The surface this nanobody covers on an actinomycete glutathione S-transferase is made up of a loop rich in proline and alanine, the strands on either side of it, neighbouring loops and one face of a helix.

Target sequence: MTELLHLTEPGLWEAALAAGVYEGSTRGRTLAEEGFIHCSLPEQLEAVAALVYGDHPGPLVVLVIDTELVDVPIRYEAPAPGAPEYPHLYGPLPTSAVVEVRPWAAA

Starting nanobody: EVQLVESGGGLVQPGRSLTLSCAASGFTVSSYNMGWYRQAPGKQRELVAAIARGIIYYADSVKGRFTISRDNAKNSIYLQMNSLRPEDTALYYCAAQRGYSLEDLYWGQGTQVTVSS

In silico complex, binder last:
Amino acid sequence: MTELLHLTEPGLWEAALAAGVYEGSTRGRTLAEEGFIHCSLPEQLEAVAALVYGDHPGPLVVLVIDTELVDVPIRYEAPAPGAPEYPHLYGPLPTSAVVEVRPWAAA
Amino acid sequence: EVQLVESGGGLVQPGRSLTLSCAASGFTVSSYNMGWYRQAPGKQRELVAAIARGIIYYADSVKGRFTISRDNAKNSIYLQMNSLRPEDTALYYCAAQRGYSLEDLYWGQGTQVTVSS
Repeated sequence: MTELLHLTEPGLWEAALAAGVYEGSTRGRTLAEEGFIHCSLPEQLEAVAALVYGDHPGPLVVLVIDTELVDVPIRYEAPAPGAPEYPHLYGPLPTSAVVEVRPWAAA
Repeated sequence: EVQLVESGGGLVQPGRSLTLSCAASGFTVSSYNMGWYRQAPGKQRELVAAIARGIIYYADSVKGRFTISRDNAKNSIYLQMNSLRPEDTALYYCAAQRGYSLEDLYWGQGTQVTVSS
């Protein structure tokens, strides 16, 4: 099982459970607006959390995604040639592909 | 029409600082992946720093000395270069990429930075 992580707000996850799919992307942006869902490898998550949510006052959750349950394209893409690649989901994330939801605990 | 205009280059002594600016037109800098590249004489162009949603990247050779930033109100990106060294001498390019396809990569004309005593 290969895991991808997605950091999001609890309210967005709750809405996704009601709908059967998650269509967020990055903080304040949707799948439709970005064209993909921004995800992280486990070693990338802490830096992304600090950069994107460092000033966020409320709780966050980490969606643990089993790539074998994802039915949309997964591309590993860098923001520039020579930079590290990040996983992107090109389509809605079925809530059934999320195998764990963790509270985010910043250091 | 996508355009990128760099400015702020010059001749400086080692250890000093410069700030490079890149003014964009024809698109919004917040919607593109933006970067600074440099090319020294006889070398390949190399990525120095990049800024995208949720990602800031620095090359190892500049980490801790250079800072990339974005000002959405001025539709510009910046590169703050501190503790400059002679090996930082290069033509510095601003670049913009729509999405993650290399076919949509756009370049400015460059601004020269020369670090010498």

Every structure and effect below comes from comparing computer-predicted interfaces, with nothing measured. Residues are numbered sequentially along each chain, without an antibody numbering scheme. Each design is built on, and compared with, the best one so far, called the baseline.

## Design 1: Gly54Phe, Ile55Leu

In CDR2, Gly54Phe with Ile55Leu is predicted to be beneficial, and both enter the baseline. Gly54 only grazes the target helix, whereas Phe54 lies against target His38, Val48, Pro79 and Tyr86. Leu55 keeps isoleucine's contacts with target Pro79 and Tyr86. Nearby, binder Arg53 trades a salt bridge to target Glu34 for a hydrogen bond to the backbone of target Arg27. The ring plausibly fills empty space, though neither substitution is tested alone.

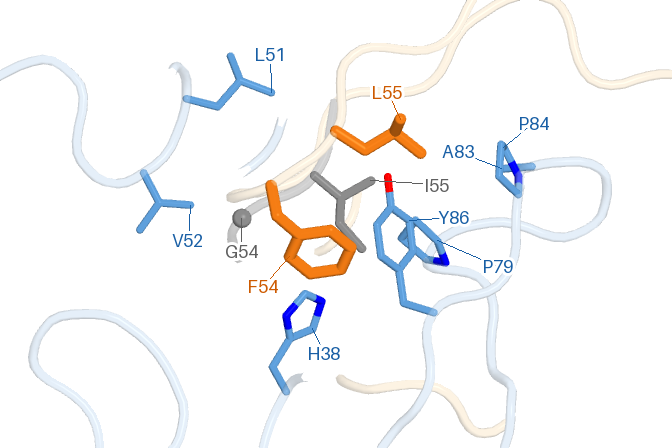
Gly54Phe and Ile55Leu, with old side chains gray and new ones orange, near target His38, Pro79 and Tyr86 in blue. Throughout, dashed lines are the polar contacts of just the one model drawn; the text counts only contacts that most of the models share.

## Design 2: Asn33Met, Tyr100Phe

Pairing Asn33Met in CDR1 with Tyr100Phe in CDR3 is predicted to be strongly deleterious. In the baseline, Asn33 rests on target Pro79, and Tyr100 nestles among target Phe36, Glu77, Ala78, Pro79 and His88. Both substitutions remove polar groups, but the variant cannot be placed reliably, so the cause stays open.

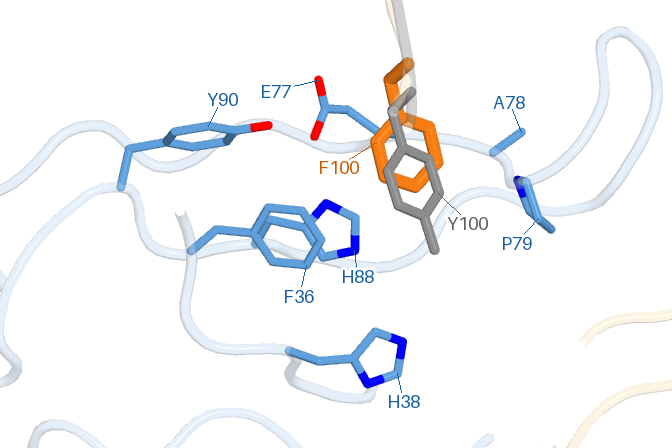
Tyr100Phe laid onto the earlier pose, near target Phe36, Glu77 and His88.

## Design 3: Leu55Gly, Leu102Trp

Leu55Gly plus the CDR3 substitution Leu102Trp is predicted to be strongly deleterious, with no dependable binding arrangement. Glycine removes the side chain covering target Pro79 and Tyr86, while tryptophan adds bulk where Leu102 meets target Pro81. Either lost packing or crowding could be responsible.

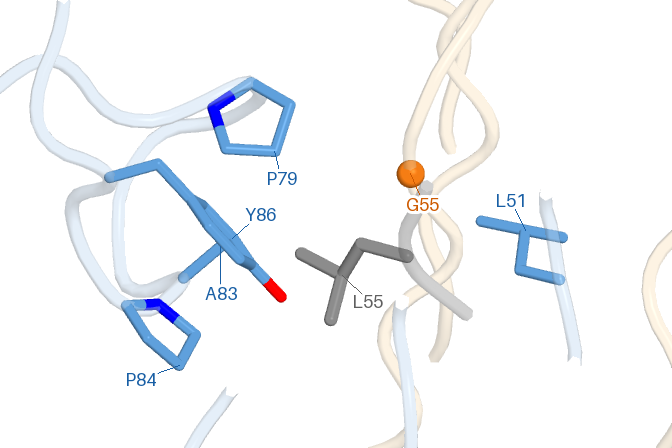
Leu55Gly beside target Pro79, Pro84 and Tyr86.

## Design 4: Arg53Ser, Leu55Phe

Together, Arg53Ser and Leu55Phe are predicted to be strongly deleterious, leaving the nanobody's position uncertain. Serine is probably too short to keep arginine's hydrogen bond to target Arg27, and a rigid ring may fit less well than leucine over target Pro79 and Tyr86.

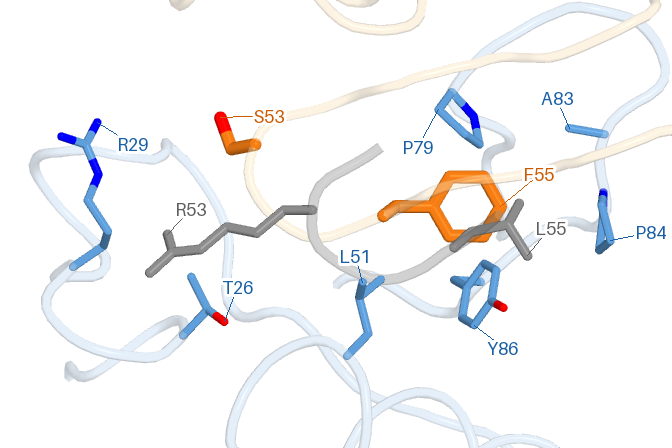
Arg53Ser and Leu55Phe with target Thr26, Arg29, Pro79 and Tyr86.

## Design 5: Gln97Ile

On its own, Gln97Ile in CDR3 is predicted to be beneficial and is carried forward. Glutamine merely brushes the target loop, while isoleucine settles against target Ala80 and Pro81. Those nonpolar residues likely suit a hydrocarbon better than an amide. Binder Phe54 also adjusts, gaining target Thr26 and losing target Val48 and Pro79.

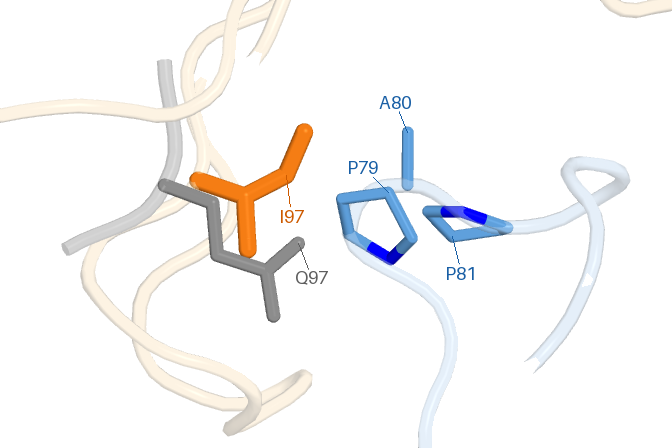
Gln97Ile next to target Pro79, Ala80 and Pro81.

## Design 6: Leu55Phe, Ile56Met

The CDR2 pair Leu55Phe and Ile56Met is predicted to be deleterious, so the baseline stands. Phe55 adds target Ala83 to leucine's contacts, and Met56 touches target Leu51 just as isoleucine does. However, binder Ala52 loses target Pro79, and binder Arg53 loses a hydrogen bond that the baseline makes to target Thr26. The extra contact may come at the neighbours' expense.

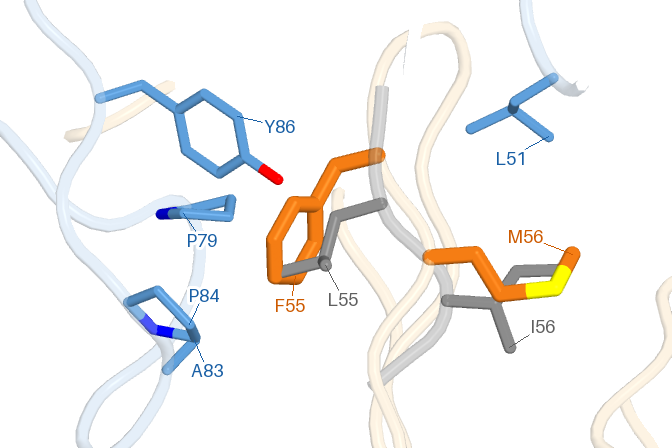
Leu55Phe and Ile56Met near target Leu51, Pro79, Ala83 and Tyr86.

## Design 7: Asn33Phe, Tyr100Arg

Combining Asn33Phe with Tyr100Arg is predicted to be strongly deleterious, and no trustworthy complex emerges. Baseline Asn33 now hydrogen-bonds to the backbone of target Pro79, which a phenyl ring cannot do. Arginine puts a flexible, charged chain where tyrosine's ring meets target Phe36 and His88. Either change could explain the result.

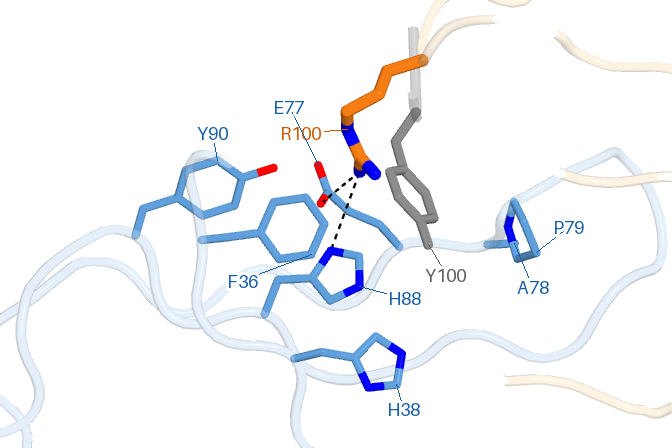
Tyr100Arg among target Phe36, Glu77, Pro79 and His88.

## Design 8: Arg53Lys, Tyr100Phe

Arg53Lys alongside Tyr100Phe is predicted to be strongly deleterious. Lys53 gains a salt bridge to target Glu34 but loses arginine's hydrogen bonds to target Thr26 and Arg27, and it remains near the like charge of target Arg29. Binder Phe54 also leaves target His38. Phe100 keeps all of tyrosine's packing partners, so the contacts point toward position 53, although the missing hydroxyl may matter too.

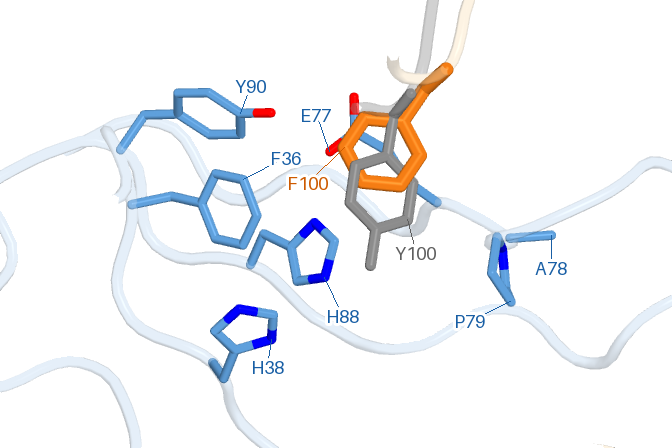
Tyr100Phe with target Phe36, Glu77, Pro79 and His88.

## Design 9: Leu55Met, Ser101Asp

Leu55Met with Ser101Asp in CDR3 is predicted to be beneficial, and both are kept. Met55 retains target Pro79 and Tyr86 and touches target Ala83 in place of Pro84. Neither serine nor aspartate at binder position 101 makes a lasting target contact. Methionine's flexibility may help it follow the loop, but the contacts do not clearly explain the gain.

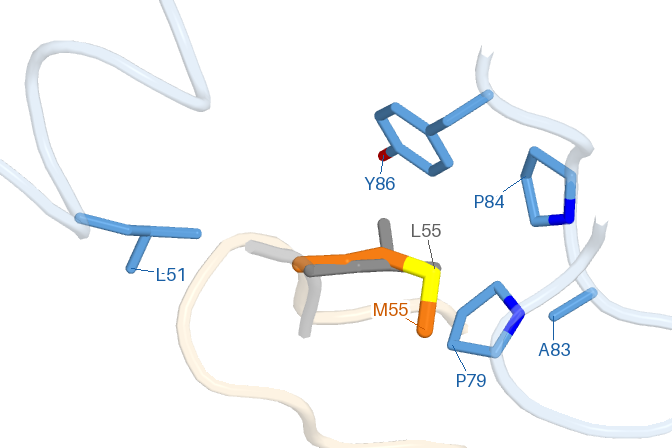
Leu55Met beside target Pro79, Ala83, Pro84 and Tyr86.

## Design 10: Asn33Tyr

The single substitution Asn33Tyr is predicted to be strongly deleterious, with no reliable placement on the target. Asparagine both rests on target Pro79 and hydrogen-bonds to its backbone, and a large ring probably cannot reproduce that close fit. This agrees with the designs carrying methionine or phenylalanine here.

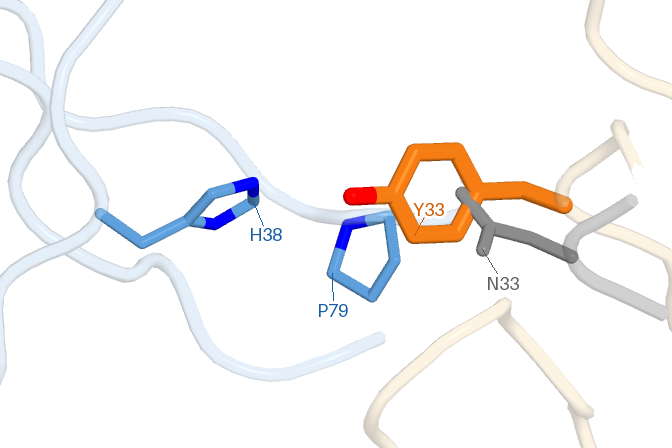
Asn33Tyr near target His38 and Pro79.

## Design 11: Ile97Val, Leu102Tyr

In CDR3, Ile97Val and Leu102Tyr are jointly predicted to be beneficial and join the baseline. Val97 preserves the packing against target Ala80 and Pro81. Where Leu102 touches only target Pro81, Tyr102 also covers target Ala80 and hydrogen-bonds to the backbone of target Ala78 and Ala80. A loop with nonpolar side chains offers polar partners only through its backbone, so tyrosine is a plausible, though unisolated, source of the gain. Binder Arg53 meanwhile loses its bond to target Thr26.

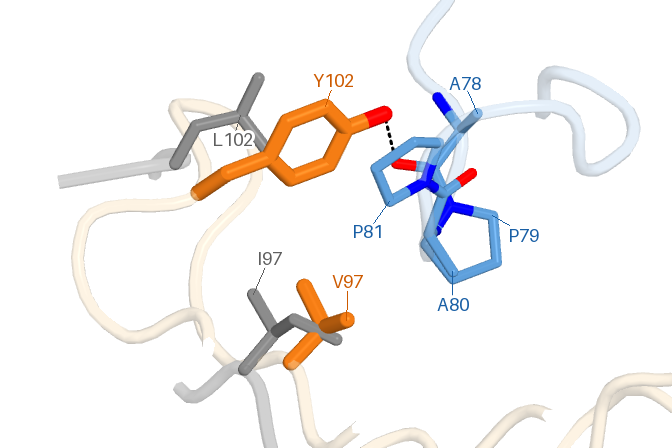
Ile97Val and Leu102Tyr along target Ala78, Pro79, Ala80 and Pro81.

## Design 12: Tyr57Gly

Tyr57Gly in CDR2 is predicted to be strongly deleterious. Tyrosine leans on target Pro84, which glycine scarcely reaches. Binder Arg53 also loses its bond to target Arg27, and binder Phe54 loses its baseline contacts with target Pro79 and Tyr86. A new backbone hydrogen bond from binder Ile56 to target Tyr86 does not compensate, suggesting that Tyr57 helps position the whole CDR.

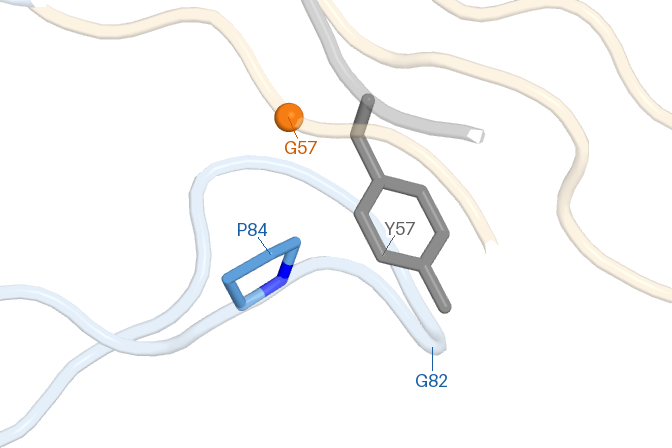
Tyr57Gly beside target Gly82 and Pro84.

## Design 13: Met55Gly, Val97Pro

Met55Gly together with Val97Pro is predicted to be strongly deleterious, and the nanobody docks differently. Position 55 gives up target Pro79, Ala83, Pro84 and Tyr86, while position 97 moves from target Ala80 and Pro81 to target Leu51. Removing one side chain and constraining the CDR3 backbone probably undoes the hold on the loop.

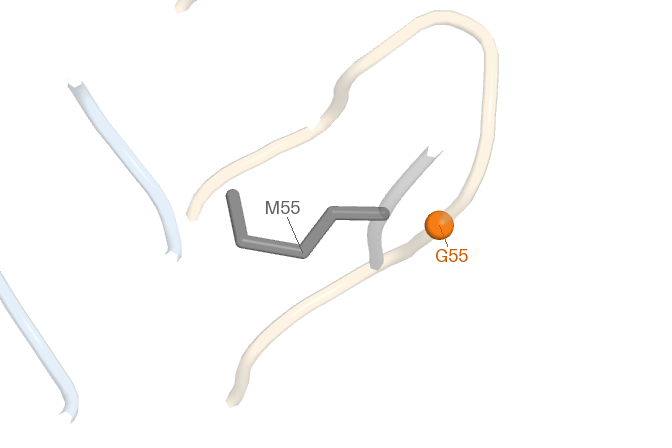
Met55Gly with the old binder laid onto the new pose, where no target residue is close enough to draw.

## Design 14: Asn33Asp, Met55Val

The combination of Asn33Asp and Met55Val is predicted to be strongly deleterious, and the binding geometry is unresolved. Aspartate matches asparagine's size, but its charged side chain cannot donate a hydrogen bond to the backbone of target Pro79. Valine has less reach than methionine across the target loop. Both may contribute.

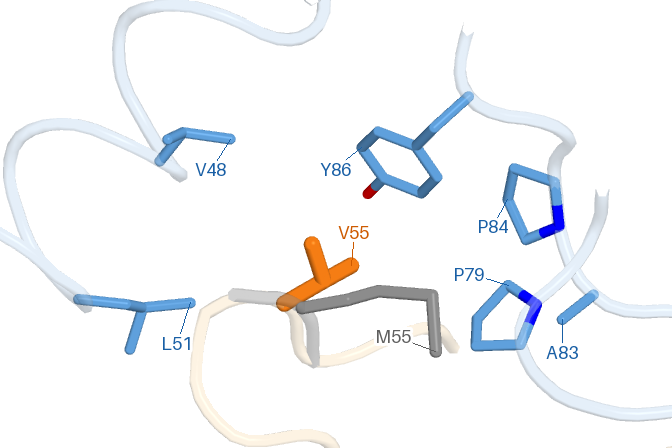
Met55Val laid onto the earlier pose, near target Pro79, Ala83, Pro84 and Tyr86.

## Design 15: Phe54Tyr, Tyr102Leu

Phe54Tyr with Tyr102Leu is predicted to be deleterious. Tyr54 keeps target His38 and Tyr86 and gains a hydrogen bond to target His88, but loses target Pro79. Leu102 retains only target Pro81, giving up the backbone hydrogen bonds. The new bond apparently does not repay these losses.

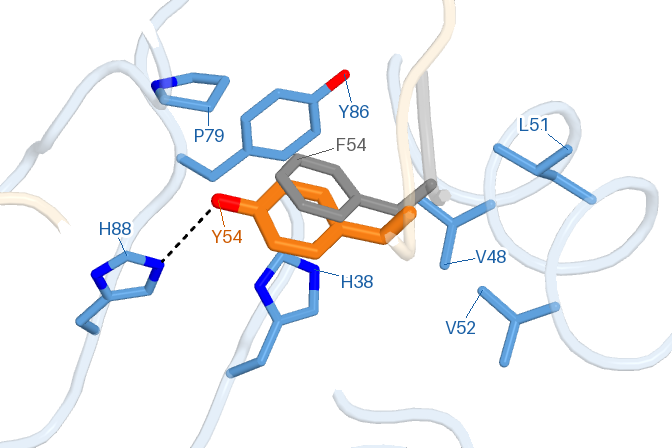
Phe54Tyr among target His38, Pro79, Tyr86 and His88.

## Design 16: Met55Leu, Tyr102Glu

Introducing Met55Leu and Tyr102Glu is predicted to be strongly deleterious. Leu55 loses target Ala83 and Pro84, Glu102 only skims target Pro81, and binder Tyr100 loses target Pro79. Since leucine at 55 serves in earlier baselines, the likelier cause is glutamate, which brings charge to a nonpolar loop and loses tyrosine's hydrogen bonds.

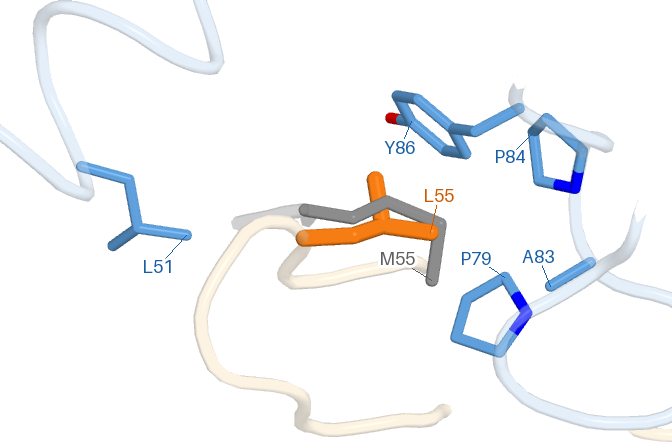
Met55Leu beside target Pro79, Ala83, Pro84 and Tyr86.

## What the predictions favor

Design 11 is the best overall and is predicted to be far better than the start, with a confidently modelled interface. It carries Gly54Phe, Ile55Met, Gln97Val, Ser101Asp and Leu102Tyr.

Final nanobody: EVQLVESGGGLVQPGRSLTLSCAASGFTVSSYNMGWYRQAPGKQRELVAAIARFMIYYADSVKGRFTISRDNAKNSIYLQMNSLRPEDTALYYCAAVRGYDYEDLYWGQGTQVTVSS

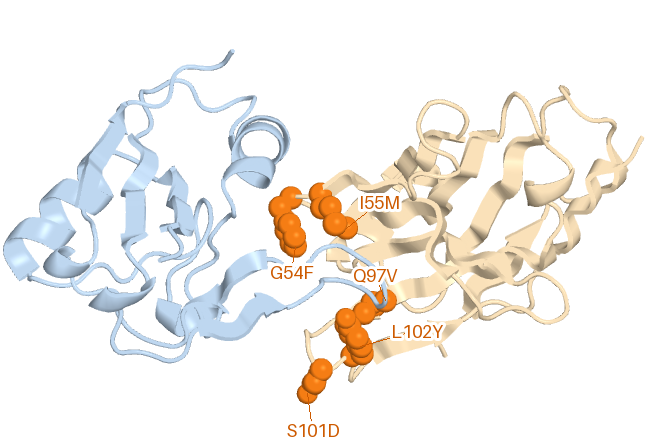
The final complex, with the target pale blue, the binder pale orange and side chains that differ from the start as orange spheres.

The predictions favor covering the target loop from Ala78 to Pro84 with nonpolar side chains while hydrogen-bonding to its backbone. On the binder, that means flexible methionine at 55, valine or isoleucine at 97, a ring at 57, and Asn33 and Tyr102 for the backbone bonds. Binder Phe54 and Tyr100 supply rings for the adjoining aromatic surface, and binder Arg53 reaches the backbone of target Arg27.

They disfavor bulk at binder position 33 and glycine at 57, each shown by a single substitution. Paired substitutions add less direct warnings against aspartate at 33, replacing Arg53 or Tyr100, small or aromatic residues at 55, and negative charge at 102.